An antibody Fv against a bacterial cupin protein

The surface covered by this antibody Fv combines strands bearing methionine and isoleucine, a short helical stretch, and a loop with acidic side chains. It belongs to an (S)-ureidoglycine aminohydrolase cupin domain-containing protein from Pseudomonadota. Every structure and every effect on binding described here comes from calculation, not from experiment.

Target sequence: MIKPLMLDKALPELMPIGSVTNLGSVVVEGDPQASGAMIHGEPTDNLTCGIFACTKGKFKMTYPFDEMATVHEGSVKLTDIKTGVTVEYHKGDSWFTAKGTEVLWDITGERFVKHYMACINGQISG

Starting Fv: VH: QVQLVQSGAEVKKPGASVKVSCKAFGYKFTDYRIHWVRQAPGQGLEWVGWIDPEDGATNYAQKFQGRVTMTRDTSISTAYMELSRLRSDDTAVYYCARFRGNHLPFDIWGQGTMVTVSS VL: DIQMTQSPSSVSASVGDRVTIACRASESVSFLLNWYQQRPGKAPQLLIYAASNLQSGVPSRFSGSGSGTDFTLTINSLQPEDFATYYCQQVASLPVTFGGGTKLEIK

In silico complex, binder last:
């Protein structure tokens, strides 16, 4: 089954998650509020994909999975804390984050939205 | 009219098998996993496993591994749970439940099937 | 396996009371915690999903809060139909596990 994630279409209804601290993040600035929709999979699955949205602020996150993401709306600055490198991503940009990476998120606009695919255990081939 | 309708109560002897059915109505059966949960008399809820009707993939709780088999027939929108080598402590109400996607829960439950295991 | 501990195991309360039920996970389940109501002889019914979101058709007197390991279900202004058993459930890790239940009885 094909489940589309369109950059130029309205979002489905997003479920409120609350503060990013509910996701295990550490807030650095503001009070970023998360919401999302899982388009494919259950939270316990190895492979999932969906939509994540977050409001303005800064927070640190250690990734519990490998993730590829594409910006749907807004912009985000991501800093790889180990290397100190910061990159800003805009609509249509994509990045990959390896499991275990500690990342500083900086959302300066009112709202940021990404499409994501996440894999908890990357043992797809042998 | 979204609902799950389960087969009727069963009385079994130790060592036998039971197969409980769960028929889906009012939604596309292959879009959502079916989870099975049991409840012994006077006790809480215990997860047994799930089946994905789309491809028949399953995942069983370790406690039931080797004794439970979950199957489905997509032509009649029906999931099945078979539990073998029954013991008296398998006496419970067995529920099927739909996992509603989007981070979510068992939103629709079958009415339950009482399975009694007695000598 | 993630153990879910509910407290209290039973509560005796009157119509109009405020009741709080706690659920603790043995390790973080993030926001992936649901609450169910089960009336005698009936299947469980969803009340709260993702810690704090009300299921459609559930009265606003029900609310959920918490994240990580500590969660709370609150019933404001208890009604006669609220006397039932309540279960928390985590869906963060397999196997899916439930709390032991909290039986809410009329005083």
């Amino acid at each position: 089954m094909i489940k589309p994630l369109m950059l130029d279409k309205a979002l489905p209804e997003l479920m409120p998650i609350g503060s990013v601290t509910n996701l295990g993040s550490v807030v650095v600035e503001g009070d970023p509020q998360a919401s999302g929709a899982m388009i494919h999979g259950e939270p316990t699955d190895n492979l999932t994909c969906g939509i994540f949205a977050c409001t303005k602020g800064k927070f640190k996150m250690t990734y519990p999975f490998d993730e590829m993401a594409t910006v749907h709306e807004g912009s985000v600055k991501l800093t790889d804390i180990k290397t100190g490198v910061t990159v800003e991503y805009h609509k249509g940009d994509s990045w990959f984050t390896a499991k275990g990476t500690e990342v500083l998120w900086d959302i300066t606009g009112e709202r940021f939205v990404k499409h994501y695919m996440a894999c908890i255990n990357g043992q797809i081939s042998g | 009219q979204v609902q799950l309708v389960q087969s009727g109560a069963e009385v079994k002897k130790p060592g036998a098998s039971v197969k409980v059915s769960c028929k889906a109505f009012g939604y596309k059966f292959t879009d959502y996993r079916i989870h099975w949960v049991r409840q012994a008399p006077g006790q809480g809820l215990e997860w047994v496993g799930w089946i994905d009707p789309e491809d028949g993939a399953t995942n069983y709780a370790q406690k039931f591994q080797g004794r439970v088999t979950m199957t489905r027939d997509t032509s009649i929108s029906t999931a099945y749970m078979e539990l073998s080598r029954l013991r008296s402590d398998d006496t419970a109400v067995y529920y099927c439940a739909r996992f509603r996607g989007n981070h979510l829960p068992f939103d629709i439950w079958g009415q339950g099937t009482m399975v009694t295991v007695s000598s | 396996d993630i153990q879910m501990t509910q407290s209290p195991s039973s509560v005796s309360a009157s119509v109009g009371d405020r009741v709080t039920i706690a659920c603790r996970a043995s390790e973080s389940v993030s926001f992936l915690l649901n609450w169910y109501q089960q009336r005698p002889g009936k299947a469980p019914q969803l009340l709260i999903y993702a810690a704090s979101n009300l299921q459609s058709g559930v009265p606003s007197r029900f609310s959920g809060s918490g994240s990580g390991t500590d969660f709370t279900l609150t019933i404001n202004s208890l009604q006669p139909e609220d006397f039932a058993t309540y279960y928390c459930q985590q869906v963060a890790s397999l196997p899916v596990t439930f709390g032991g239940g909290t039986k809410l009885e009329i005083k």

Binder residues are marked HC for the heavy chain or LC for the light chain, and residues without a mark belong to the target. Numbering runs sequentially along each chain and follows no antibody scheme.

At the outset, HC Arg33 forms salt bridges with Glu42 and Asp45, HC His35 hydrogen-bonds to Glu42, and HC Phe99 lies against Glu42 and Pro43. LC Phe31, LC Tyr49 and LC Ala50 gather around Met15. Each step applies one or more swaps to the reference, the best design so far, and is judged against it.

The first step, LC L94M in CDR-L3, is predicted to diminish binding sharply. Leucine and methionine both rest against Thr44, so the contacts alone do not explain the loss. A branched side chain may fit this spot better than a longer, more flexible one. The starting design remains the reference.

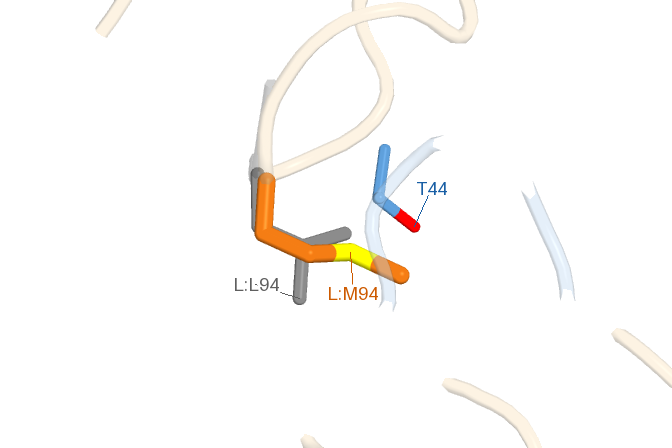
LC L94M beside Thr44, with the old side chain in gray, the new one in orange and the target in blue. The close-ups each come from a single predicted structure, whose polar contacts are dashed; the text counts only contacts that most of the models share.

LC V96L, in the same loop, ranks higher. Valine makes no lasting contact with the target, whereas leucine, one carbon longer, just reaches Thr44. The extra bulk plausibly fills a little space beside the acidic loop. LC Leu96 is carried forward.

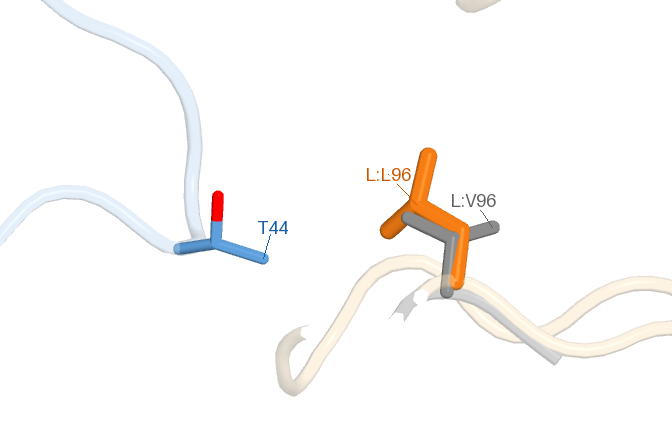
LC V96L with the target's Thr44.

Combining HC H103K, LC N53R and LC A92Y is computed to be strongly unfavorable. In CDR-H3, HC His103 lies against Glu13 and Met15, but lysine only grazes Met15. In CDR-L2, arginine leans on Pro16 without the hydrogen bond that LC Asn53 makes to its backbone. LC Tyr92, like the alanine, skims Pro43 and Thr44. HC Asn102 gains a hydrogen bond to the Met38 backbone, yet HC His35 loses its bond to Glu42, and LC Phe31 and LC Ala50 part from Met15. This wider loosening may explain the result, and the swaps are dropped.

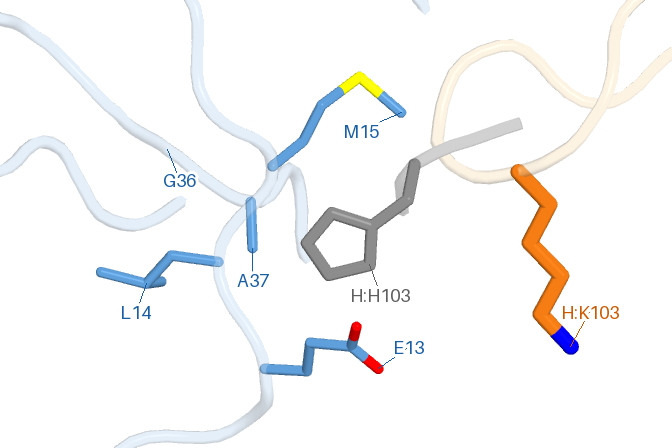
HC H103K with Glu13, Leu14, Met15, Gly36 and Ala37.

With LC F31T in CDR-L1, predicted affinity decreases greatly. The phenyl ring spans a nonpolar patch made of Met15, Ile17 and Leu23. Threonine instead sits against Asn22 and hydrogen-bonds to its backbone. LC Ala50 also leaves Met15, and the hydrogen bonds from LC Asn53 to Pro16 and from LC Ser67 to Asn22 disappear. The new polar contact seems poor compensation for uncovering the patch, and the phenylalanine stays.

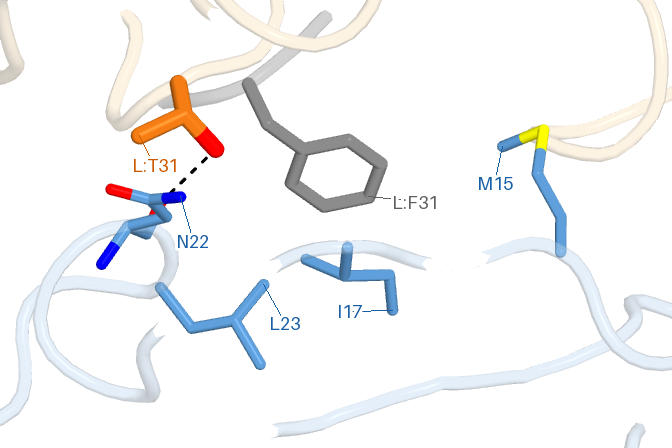
LC F31T with Met15, Ile17, Asn22 and Leu23.

The set LC F31R, LC Y49F and LC N53S ranks far lower and is discarded. The variant cannot be placed reliably on the target, so its contacts are unknown. In chemical terms, it puts a charge where a ring covered the nonpolar patch, removes the hydroxyl from a framework residue beside Met15, and shortens the side chain that bonded to the Pro16 backbone.

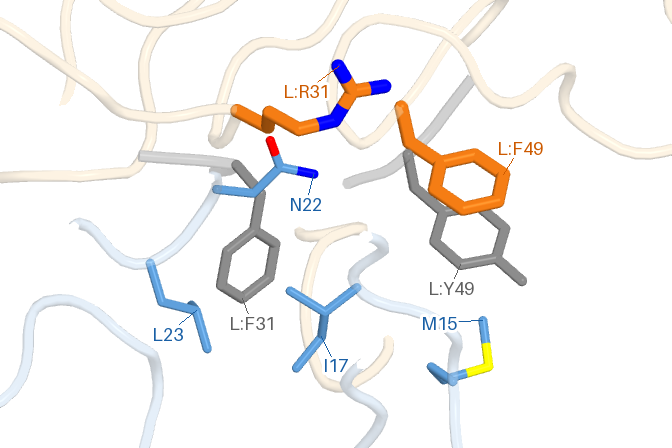
LC F31R and LC Y49F with Met15, Ile17, Asn22 and Leu23.

LC S30L is predicted to boost binding. This CDR-L1 serine hydrogen-bonds to the backbone of Asn22, while leucine gives up that bond and settles against Leu23 on the helix. Water competes well for exposed hydrogen bonds, so covering more nonpolar surface is probably the better bargain here. LC Leu30 joins the reference.

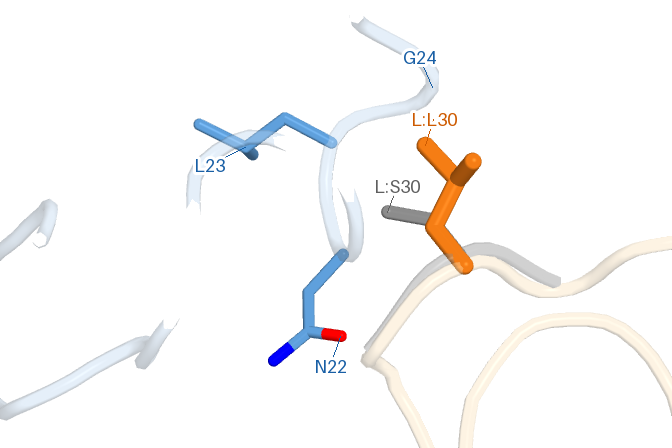
LC S30L with Asn22, Leu23 and Gly24.

Together, HC L104R, LC S93N and LC L94G are predicted to be very harmful. HC Leu104 in CDR-H3 contacts both Met15 and Pro43, and arginine exchanges these contacts for a salt bridge with Glu13. Glycine at LC 94 retains only a trace of the leucine's contact with Thr44, while LC 93 stays at the fringe of that residue. The lost nonpolar packing may outweigh the new charge pair. None of the swaps is kept.

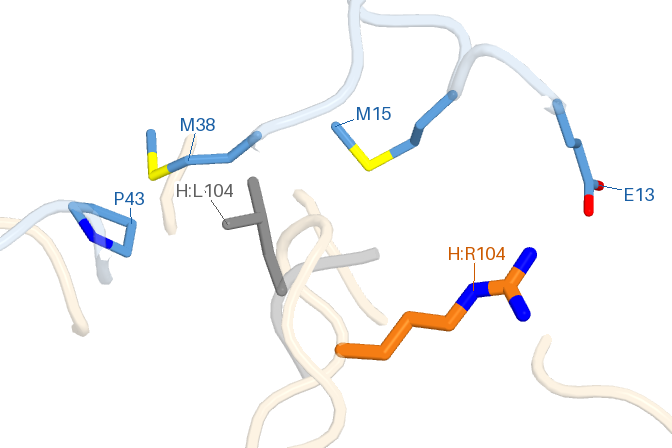
HC L104R with Glu13, Met15, Met38 and Pro43.

Pairing LC F31Y with LC A50R makes predicted affinity decrease steeply. Tyrosine keeps the ring's contacts with Ile17, Asn22 and Leu23 but loses Met15, which the arginine in CDR-L2 touches as the alanine did. The hydrogen bonds from HC His35 to Glu42 and from LC Asn53 to Pro16 are lost too. Added bulk and polarity around Met15 may shift the Fv, though the two swaps cannot be separated. The reference stands.

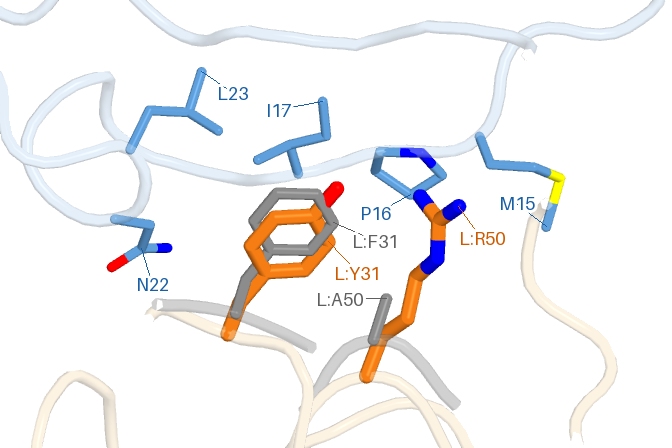
LC F31Y and LC A50R with Met15, Pro16, Ile17, Asn22 and Leu23.

HC L104F with LC F31L is computed to be highly unfavorable. Phenylalanine at HC 104 finds no stable contact where leucine met Met15 and Pro43. Leucine at LC 31 holds Ile17 and Asn22 but misses Met15 and Leu23. Both positions remain hydrophobic, which suggests that shape matters as well as nonpolar character. Neither swap is retained.

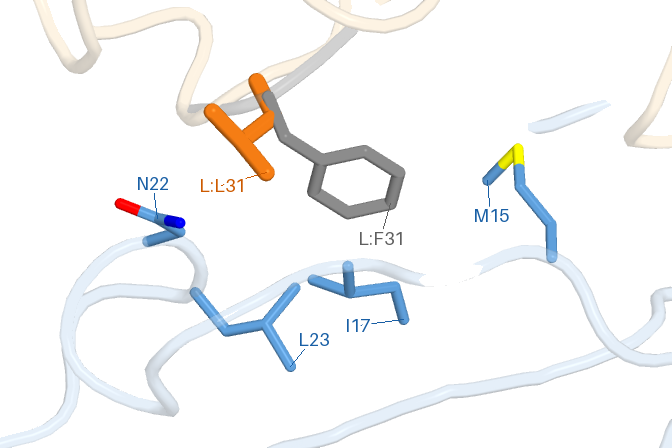
LC F31L with Met15, Ile17, Asn22 and Leu23.

A run of aromatics in CDR-H3, HC G101Y, HC N102F and HC H103F, ranks much lower. HC Tyr101 only brushes Met38, as glycine did. HC Phe102 makes fuller contact with Ala37 and Met38, and HC Phe103 lies on Met15 and Ile17. However, LC Phe31 loses Met15, and LC Ser67 loses its hydrogen bond to Asn22. The heavy chain may be competing with the light chain for the same patch, and the variant is set aside.

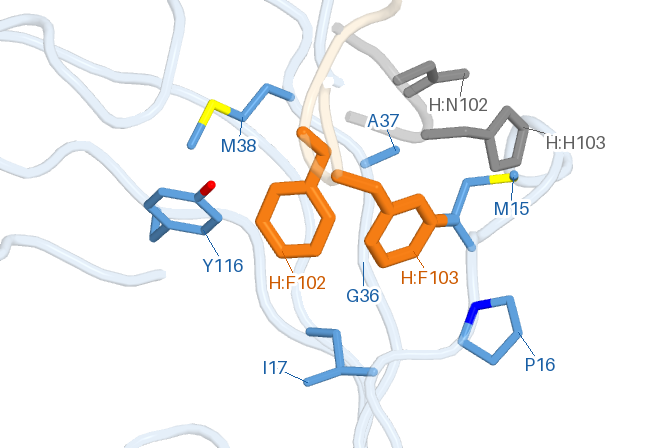
HC N102F and HC H103F near Met15, Ile17, Ala37 and Met38, with the old binder laid onto the new pose.

On its own, LC A92Y is predicted to be harmless, ranking about level with the reference. Alanine and tyrosine alike make only glancing contact with Pro43 and Thr44, so this CDR-L3 position appears to have room to spare. The earlier loss with this swap therefore more likely involves its companions, HC H103K and LC N53R. The alanine stays.

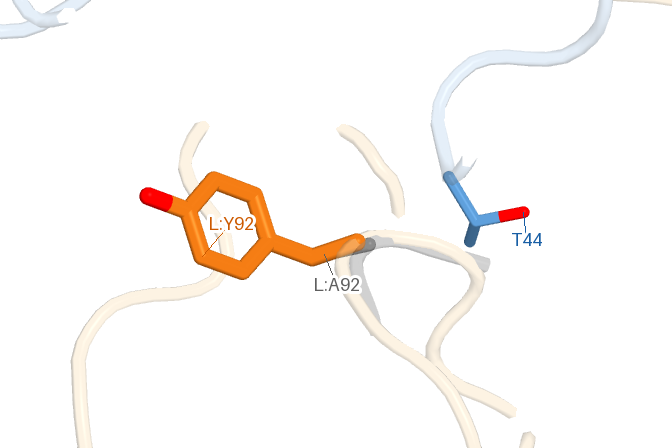
LC A92Y with the target's Thr44.

HC R33E, HC G101P and HC L104Y are jointly predicted to diminish binding severely, and are not adopted. No dependable model of the complex emerges. Reversing the charge of the CDR-H1 arginine that pairs with Glu42 and Asp45 is a likely cause, but proline also restricts the CDR-H3 backbone, and tyrosine replaces the leucine lying on Met15 and Pro43.

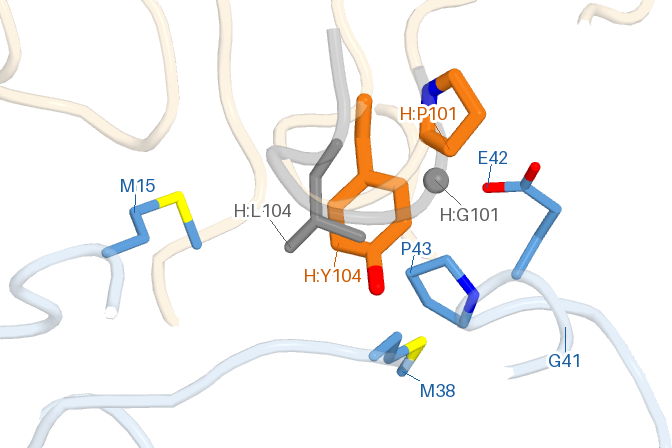
HC L104Y and HC G101P with Met15, Met38, Gly41, Glu42 and Pro43.

Another CDR-H3 combination, HC R100N, HC G101L and HC L104S, is computed to be favorable. Where glycine only skirted Met38, HC Leu101 lies along the whole stretch from Met38 to Glu42. Serine at HC 104 gives up Met15 and Pro43, and neither residue at HC 100 engages the target steadily. The new leucine is the most visible source of the gain, although it is not tested alone. All three swaps enter the reference.

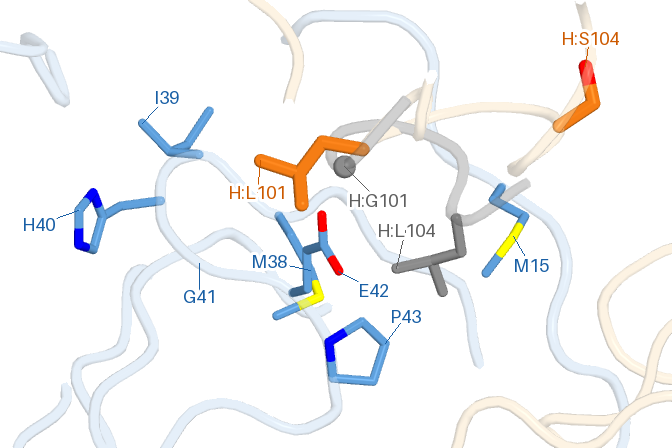
HC G101L and HC L104S with Met15 and the stretch from Met38 to Pro43.

Predicted affinity decreases markedly with LC L30S, LC F31S and LC S93Q. The two serines leave only faint contacts with Asn22 and Ile17, where leucine and phenylalanine covered the nonpolar patch. LC 93 remains marginal to Thr44. Contacts also lapse between HC Leu101 and Glu42, HC His103 and Glu13, and LC Ser67 and Asn22. The result is consistent with a need for large nonpolar side chains in CDR-L1, and the reference is unchanged.

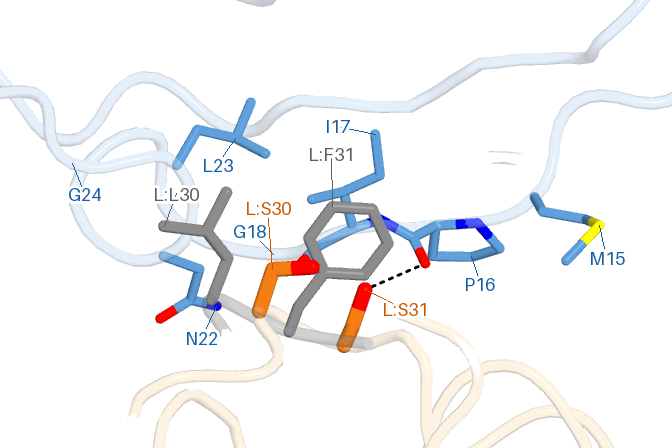
LC F31S and LC L30S near Met15, Ile17, Asn22 and Leu23.

HC S104L together with HC P105A is predicted to be helpful. The restored leucine reaches Met15, Met38 and Pro43, none of which serine held. HC 105 has no steady contact before or after, though removing proline may let the loop adjust. Some interactions are lost: HC Glu54 with Met1, HC Leu101 with Gly41, and the hydrogen bond from HC Asn102 to the Met38 backbone. The nonpolar packing seems to outweigh them, and both swaps are carried forward.

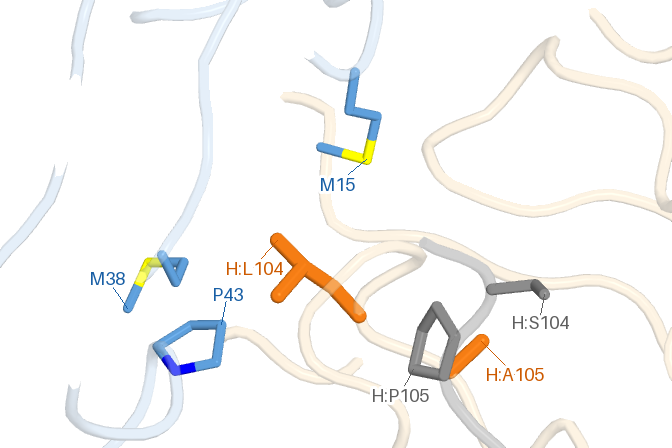
HC S104L and HC P105A near Met15, Met38 and Pro43, with the old binder laid onto the new pose.

HC D31E in CDR-H1 leaves predicted affinity essentially unchanged. The swap lengthens an acidic side chain that has no persistent contact with the target in either form. HC Glu54 regains its contact with Met1 to no evident benefit, and the aspartate is retained.

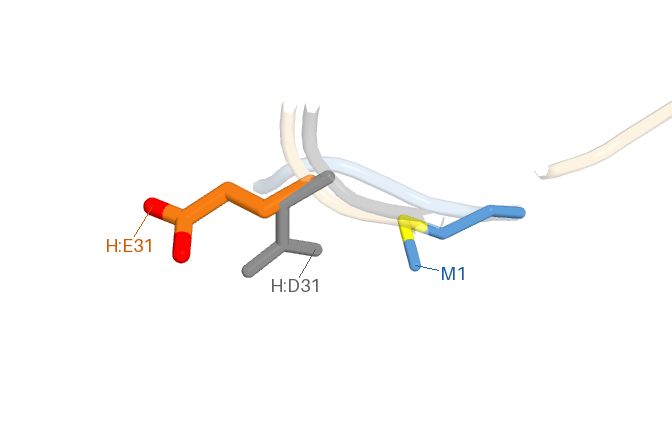
HC D31E with the target's Met1.

The best design overall carries HC R100N, HC G101L, HC P105A, LC S30L and LC V96L, with leucine at HC 104 as at the outset. It ranks far higher than the starting Fv, and its interface is modelled with confidence.

Final Fv: VH: QVQLVQSGAEVKKPGASVKVSCKAFGYKFTDYRIHWVRQAPGQGLEWVGWIDPEDGATNYAQKFQGRVTMTRDTSISTAYMELSRLRSDDTAVYYCARFNLNHLAFDIWGQGTMVTVSS VL: DIQMTQSPSSVSASVGDRVTIACRASESVLFLLNWYQQRPGKAPQLLIYAASNLQSGVPSRFSGSGSGTDFTLTINSLQPEDFATYYCQQVASLPLTFGGGTKLEIK

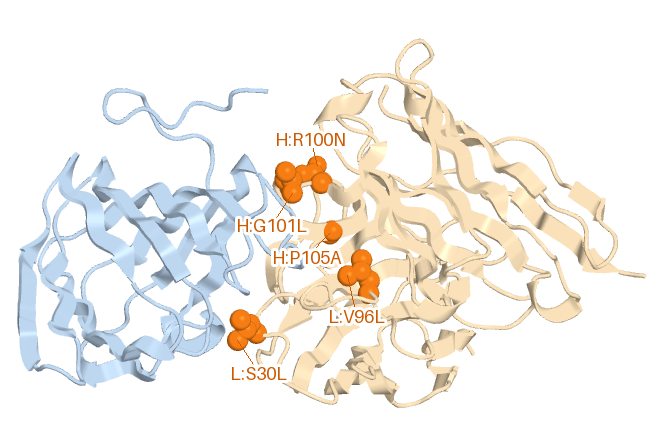
The whole final complex, with the target in pale blue, the binder in pale orange and the side chains that differ from the start as orange spheres.

The predictions favor a binder that covers both the nonpolar patch and the acidic loop. Over Met15, Ile17 and Leu23, they favor phenylalanine at LC 31 and leucine at LC 30. Every variant lacking that phenylalanine ranks far lower, although only threonine is tested alone. LC Tyr49 and the small LC Ala50 flank Met15, while LC Asn53 and LC Ser67 supply hydrogen bonds to the Pro16 backbone and to Asn22.

At the acidic loop, the favored designs keep the positive HC Arg33 opposite Glu42 and Asp45, with HC His35 as a hydrogen-bond partner for Glu42 and with HC Phe99 and LC Leu32 against Pro43. They prefer leucine at LC 94 and LC 96, near Thr44. They also prefer leucine at HC 101 and HC 104, though that evidence comes from combined swaps. LC 92 and HC 31 tolerate the swaps tried without benefit.

The changes to avoid, on these predictions, are small or polar residues at LC 31, methionine at LC 94, and combinations that crowd charges around Met15, add aromatic rings to CDR-H3 or reverse the charge at HC 33. In these models, a new hydrogen bond or salt bridge does not repay the loss of well-fitted nonpolar contact.